Student: What is the target, and where does the binder sit?

Tutor: It is a pentapeptide repeat-containing protein from Escherichia coli, possibly just one domain. A 74-residue minibinder covers a largely hydrophobic site spanning its helices and strands. All structures and outcomes here are computed, not measured.

Student: The target sequence is: MKKVIGLIQKMKRIYDSLPSGKITKETDRKIHKYFIDIASYANNKCDDRITRRVYLNKDKEVSIKVVYFINNVTVHNNTIDIPQAENGGYDFSHLSLKGIVIKDEDLSNSNFAGCRLQNSIFQDCNMYRTNFIAP

The starting binder, our first reference, is: MKKLTDEEAFSLLGKVTKKVKEKFPSKNLKSEEGQREYLKAAKAALYEEAEKLSDPEDRELIRAMADVFFKPPQ

Folding the sequences together gives this model.
């Protein structure tokens, strides 16, 4: 039987080793895996609602901002570095992007293979040669 | 001495977030600056609660929770 407290300690070890700035997609997947178990516990056993939301950030470079909430109050956030795809677009592959809203963006040649995209919205985006199929 | 349960630890987290949120109007939480100040305040508040706990392992746990959930952006 898995203790939620132990998952927090594992997440702290990850966070203590992070450089300042953006995290990699691999690091986000590790954090998200522990977060799923923690949020499932909190949402089912406690009064607190823990949720995760994702946003495309393009201030300087393309990245994904991940925000965690407790009862609709921001708890913390991370920024995921999005590398360039082989064909000139962006490589979003293997991210959970549930509920992401992307408007008026050029996503041509980008890779969304293996993404979770439930409830996402792509509005007025250039989707030329964008890949959604996992290998 | 009785150690904190998972339920007690998350109840303390919820108590802290509720108290700190009262100091931050919702429009302040929409800006990056406001979110950074909220996270800083929430982390400090949870650290204060940790110092009230008698068990050193419980104190370490609550500090770790604060470090994970209220990590300020770079």

Substitutions are always in the binder. Its first-helix Asp6 touches target Val4, Ile5 and Tyr41, hydrogen-bonding to Val4's backbone. Would Asp6Trp raise or lower binding?

Tutor: Lower it, the predictions say. Tryptophan reaches target Met1 and Ile8 but loses the hydrogen bond. Its bulk may displace binder Phe10, which leaves target Val4 and Tyr41.

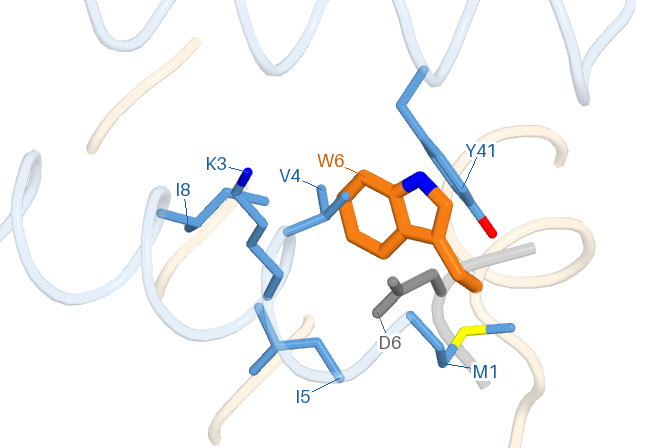
Asp6Trp, old side chain gray and new orange, with target residues including Met1, Val4 and Tyr41 in blue. Dashes in these pictures mark polar contacts in a single prediction; only those that persist from model to model count as bonds in the text.

Student: Binder Met65, in the fourth helix, rests against target Ile8. Where does Met65Leu stand?

Tutor: Behind the reference in predicted binding, with no reliable placement. Branched leucine may fit less well than flexible methionine.

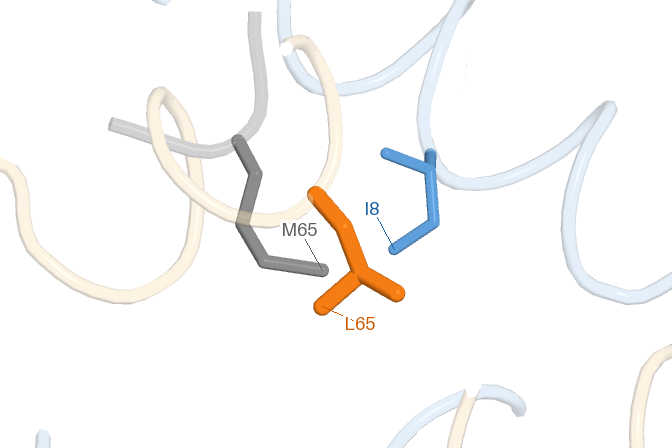
Met65Leu beside target Ile8.

Student: In the first helix, binder Phe10 meets target Val4, Ile8, Ile38, Tyr41 and Ala42, while Lys21 meets target Val73. If built, would Phe10His + Lys21Arg beat the reference?

Tutor: Probably not; it is predicted to fall short, and its docking is uncertain. Polar histidine may suit that greasy patch poorly, though either substitution could be responsible.

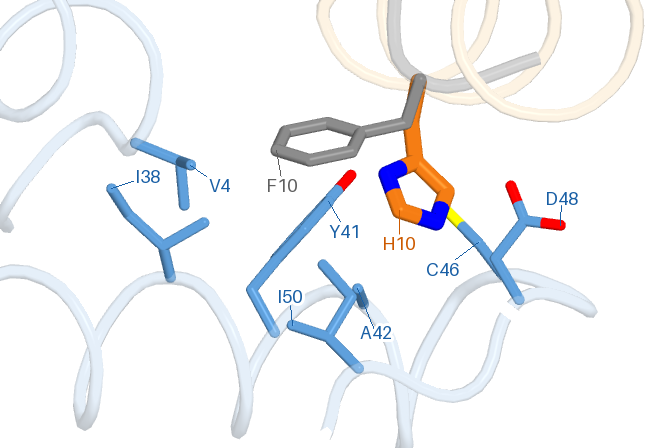
Phe10His overlaid on the reference pose, near target Val4, Ile38 and Tyr41.

Student: Binder Asp6 holds target Val4's backbone, and fourth-helix Phe69 grazes target Ile38, Val75 and His76. Does Asp6Trp + Phe69Tyr improve binding, or is it a liability?

Tutor: It's a large predicted liability, leaving no dependable pose. It fares worse than Asp6Trp alone, suggesting the added hydroxyl is unwelcome.

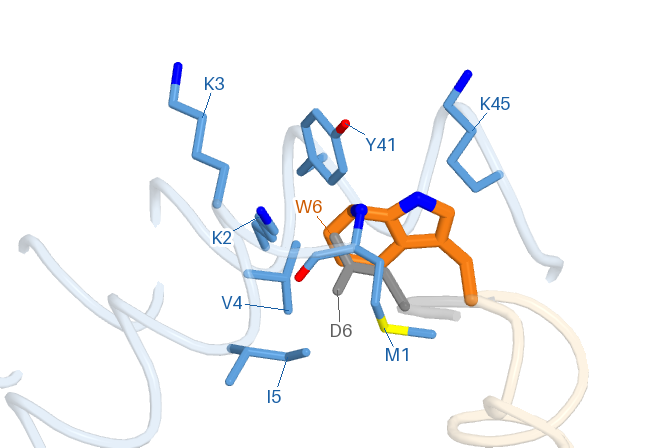
Asp6Trp near target Val4, Ile5 and Tyr41.

Student: In the binder's loops, Leu4 brushes target Ile5 and Phe70 leans on target Val75. Should Leu4Ile + Phe70Leu bind worse than the reference?

Tutor: Yes, worse in the prediction, with contacts unresolved. Losing the ring against Val75 may matter, but that change isn't isolated.

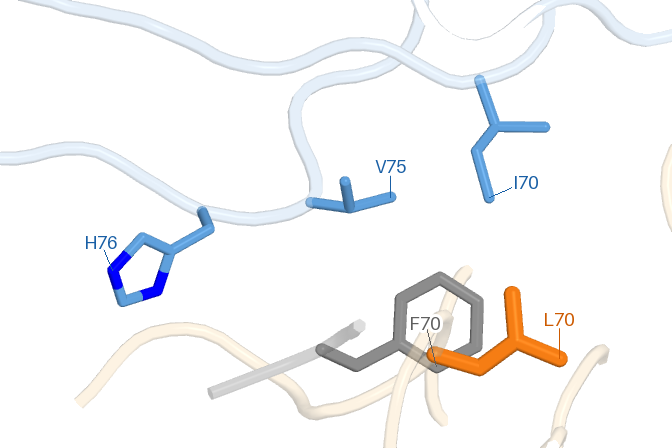
Phe70Leu with target Ile70, Val75 and His76.

Student: Is Phe69His alone, changing the ring that skims target Ile38, Val75 and His76, an improvement or a regression?

Tutor: A predicted regression, with no settled arrangement. Even this lightly touching position seems to prefer a nonpolar ring.

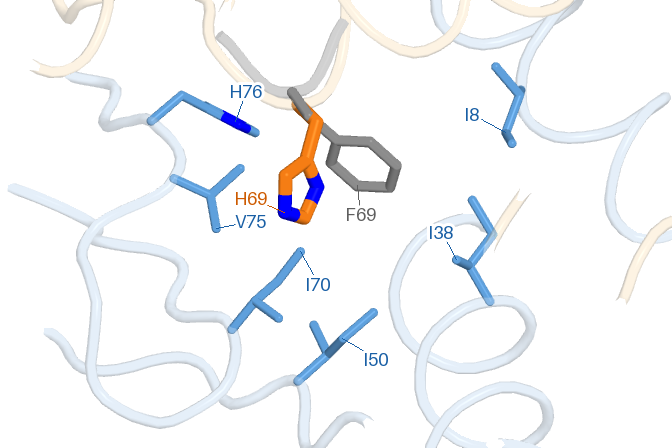
Phe69His overlaid on the reference pose, near target Ile38, Val75 and His76.

Student: Binder Phe10 and Met65 both contact target Ile8. Would Phe10Val + Met65Gln raise or lower binding?

Tutor: It is expected to lower it sharply, and no clear pose emerges. Shrinking one hydrophobic side chain while making another polar may remove too much packing.

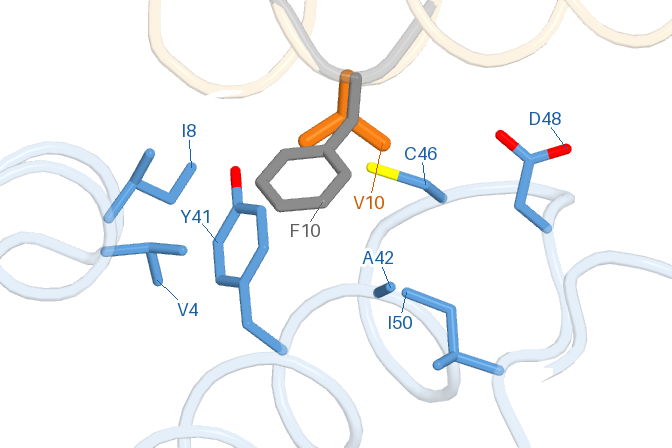
Phe10Val overlaid on the reference pose, near target Ile8, Tyr41 and Ala42.

Student: Binder Val68, in the fourth helix, nestles against target Met11, Lys12 and Tyr15. Binder loop residue Lys71 also meets that tyrosine. Where does Val68Tyr + Lys71Val stand?

Tutor: Far behind the reference, as modelled, and without a trustworthy placement. Tyrosine may overfill valine's space, or the shortened residue 71 may miss its partner.

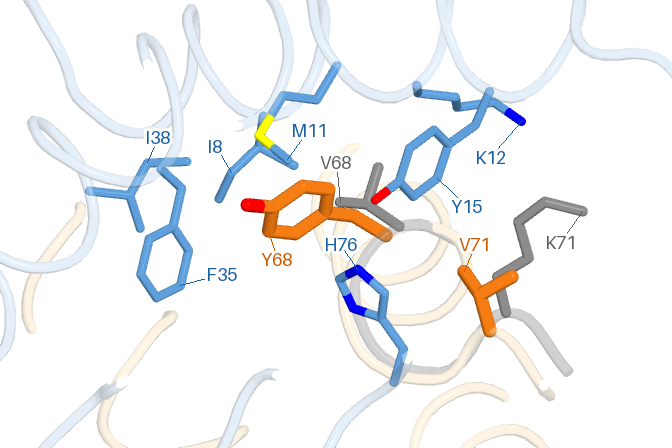
Val68Tyr + Lys71Val overlaid on the reference pose, near target Met11, Lys12 and Tyr15.

Student: Binder Glu7's backbone hydrogen-bonds to target Tyr41, and binder Asp67 forms a salt bridge with target Lys12. Would Glu7Asp + Asp67Glu beat the reference?

Tutor: Probably not; predicted binding drops and the pose is uncertain. Both charges are preserved, so side-chain length presumably matters at one position or both.

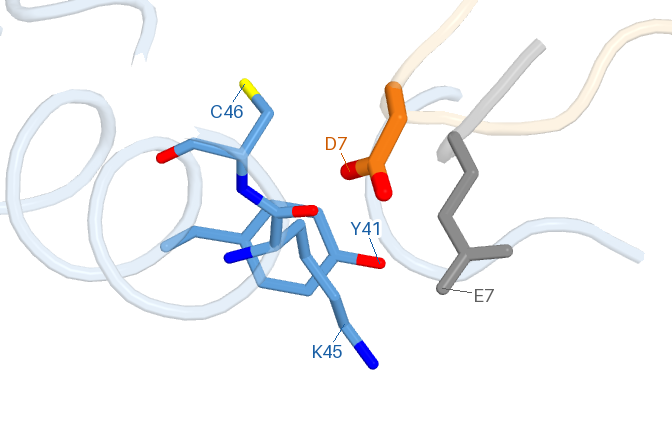
Glu7Asp with target Tyr41, Lys45 and Cys46.

Student: Take binder Glu7, by target Tyr41, and binder Lys71, against target Tyr15. Does Glu7Lys + Lys71Arg help, or is it a liability?

Tutor: It improves predicted binding and becomes the reference. Lys7 touches target Cys46, Arg71 spans target Tyr15 and His76, and binder Thr17 gains target Val73. Arginine's flat end may suit those rings, though the credit can't be divided.

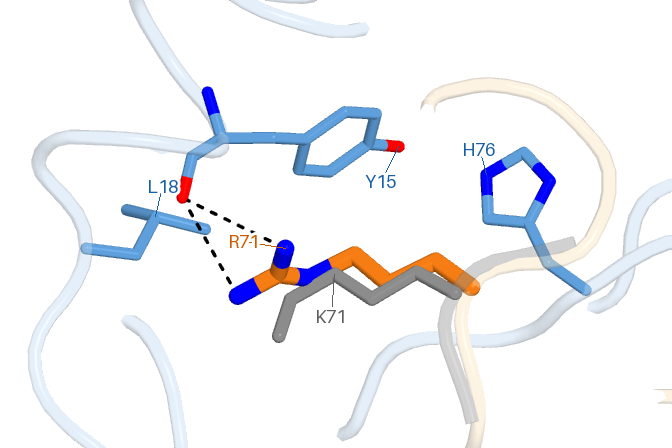
Lys71Arg with target Tyr15, Leu18 and His76.

Student: Binder Asp6 now rests on target Val4 and Tyr41, and binder Lys21 on target Val73. Should Asp6Asn + Lys21Leu bind worse?

Tutor: Yes, it is predicted to trail the reference. Leucine keeps Val73, but Asn6 trades Tyr41 for target Met1, and binder Phe10 also loses Tyr41. Uncovering that tyrosine may be the cost.

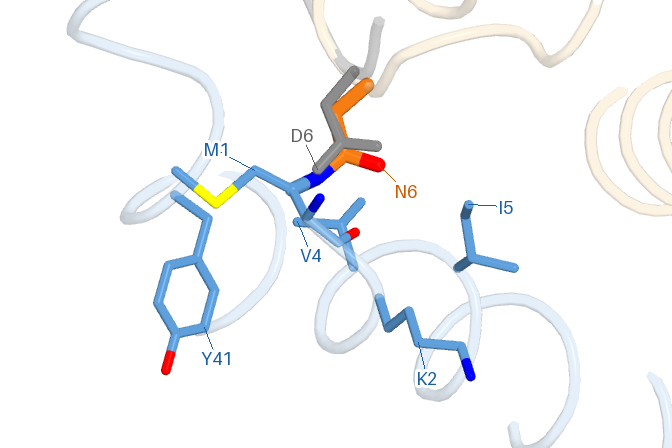
Asp6Asn near target Met1, Val4 and Tyr41.

Student: Binder Glu32, in the third helix, has no steady partner, and fourth-helix Ala64 just reaches target Ile8 and Lys12. Is Glu32Asp + Ala64Leu an improvement or a regression?

Tutor: Neither; it is predicted on par, so the reference stays. Leucine packs against target Ile8, Gln9 and Lys12, but binder Asp67 loses its salt bridge and Thr17 its contact with target Val73. The gains and losses may cancel.

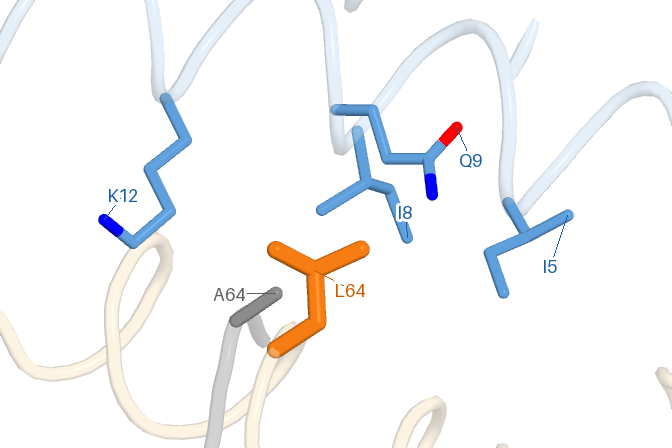
Ala64Leu near target Ile8, Gln9 and Lys12.

Student: Binder Phe69 now touches target Val75 and hydrogen-bonds through its backbone to target His76. Binder Arg71 meets target Tyr15 and His76. Would Phe69Met + Arg71Gln raise or lower binding?

Tutor: Lower it greatly, by prediction, with no convincing pose. Removing both flat groups may undermine packing around that target strand.

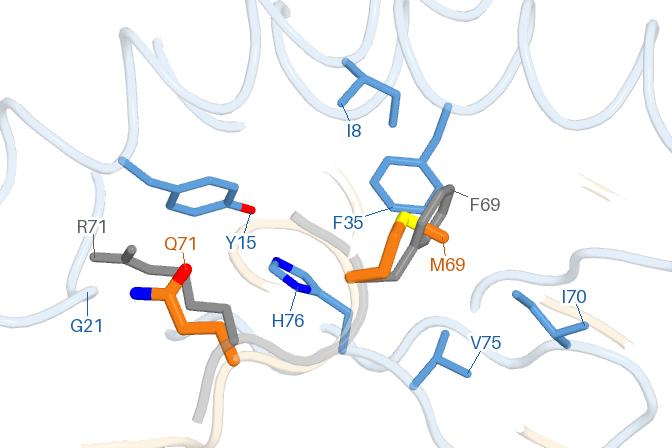
Phe69Met + Arg71Gln near target Tyr15, Val75 and His76.

Student: Binder Asp6 contacts target Val4 and Tyr41, while third-helix Gln35 grazes target Lys65 and Asn77. Where does Asp6Glu + Gln35Val stand?

Tutor: Behind the reference, as computed. Yet glutamate hydrogen-bonds to the backbone of target Lys3, Val4 and Ile5, while valine brushes target Thr74 and Asn77. These contacts don't explain the decline.

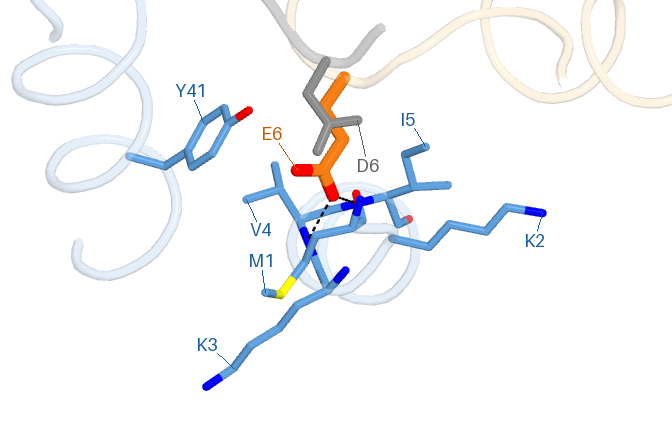
Asp6Glu near target Lys3, Val4 and Ile5.

Student: Binder Ala64 skims target Ile8 and Lys12, and binder Phe69 engages target Val75 and His76. If built, would Ala64Phe + Phe69His beat the reference?

Tutor: Probably not; it is expected to fall short. The binder shifts, with Phe64 against target Met11, Lys12 and Tyr15, and His69 hydrogen-bonding to target Tyr34. Binder Asp6, Phe10 and Thr17 lose contacts, perhaps outweighing those gains.

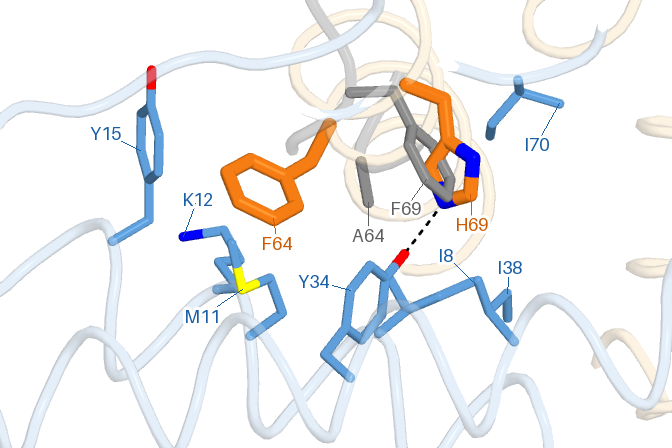
Ala64Phe + Phe69His near target Met11, Tyr15 and Tyr34.

Student: Binder Phe10 covers target Val4, Ile38, Tyr41, Ala42, Cys46 and Ile50, and third-helix Tyr38 touches target Val73. Does Phe10Val + Tyr38Phe help, or is it a liability?

Tutor: It improves modelled binding, and this design becomes the reference. Valine retains Tyr41 and Ala42, Phe38 retains Val73, and binder Thr17 gains target Ile70. A smaller residue may let the helix settle, or dropping the hydroxyl may suit Val73. This casts suspicion on Met65Gln in the earlier Phe10Val pairing, although the backgrounds differ.

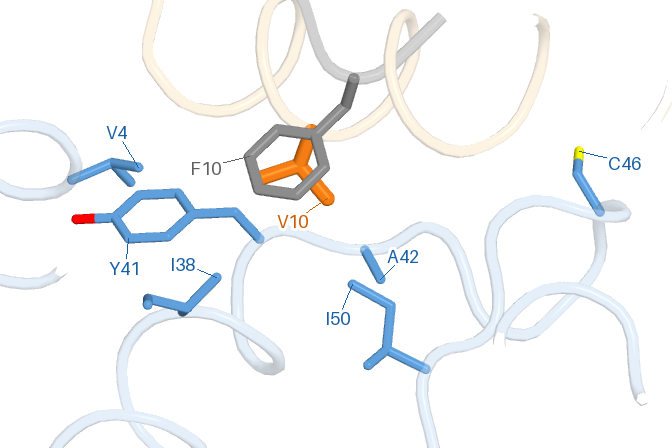
Phe10Val near target Tyr41, Ala42 and Cys46.

Student: Binder Lys21 still lies against target Val73. Should Lys21Glu bind worse than the reference?

Tutor: No, it is predicted to bind better and is kept. Glutamate still touches Val73, binder Gln35 now hydrogen-bonds to target Thr74's backbone, and binder Phe69 gains target Ile50. Negative charge may suit this lysine-rich target, but no new salt bridge appears.

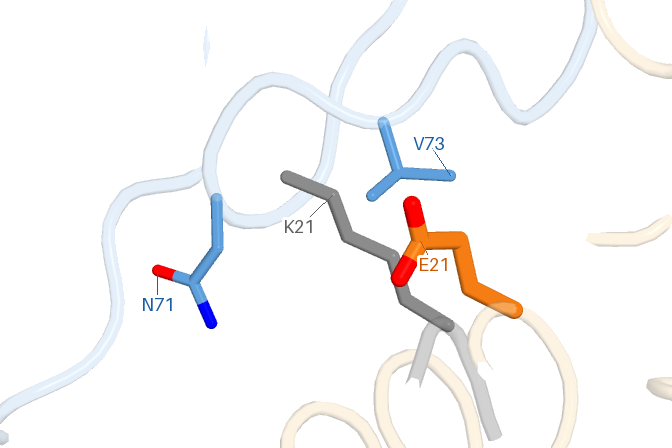
Lys21Glu with target Asn71 and Val73.

Student: Which design is best overall?

Tutor: The one carrying Glu7Lys + Phe10Val + Lys21Glu + Tyr38Phe + Lys71Arg. It has a confidently modelled interface and is predicted to bind far better than the start: MKKLTDKEAVSLLGKVTKKVEEKFPSKNLKSEEGQREFLKAAKAALYEEAEKLSDPEDRELIRAMADVFFRPPQ

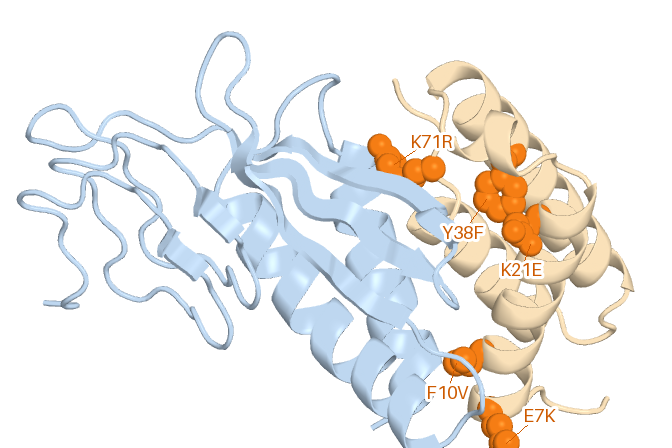
The final complex, target pale blue and binder pale orange, with substituted side chains as orange spheres.

Student: What does this target want from a binder?

Tutor: The predictions favor a fitted hydrophobic centre: binder Met65 on target Ile8, compact Val68 against target Met11 and Tyr15, and Phe69 among target Ile8, Ile50 and Ile70. Binder Phe70 covers target Val75, and the Val10 and Phe38 pair meets target Tyr41 and Val73 respectively.

Around that, they favor charged binder residues: Asp6 at target Val4's backbone, Asp67 opposite target Lys12, Glu21 by target Val73, and Lys7 together with Arg71. They argue against bulk at binder position 6 and probably 68, polar rings at 69, and replacing Met65. Extra contacts alone don't ensure better predicted binding.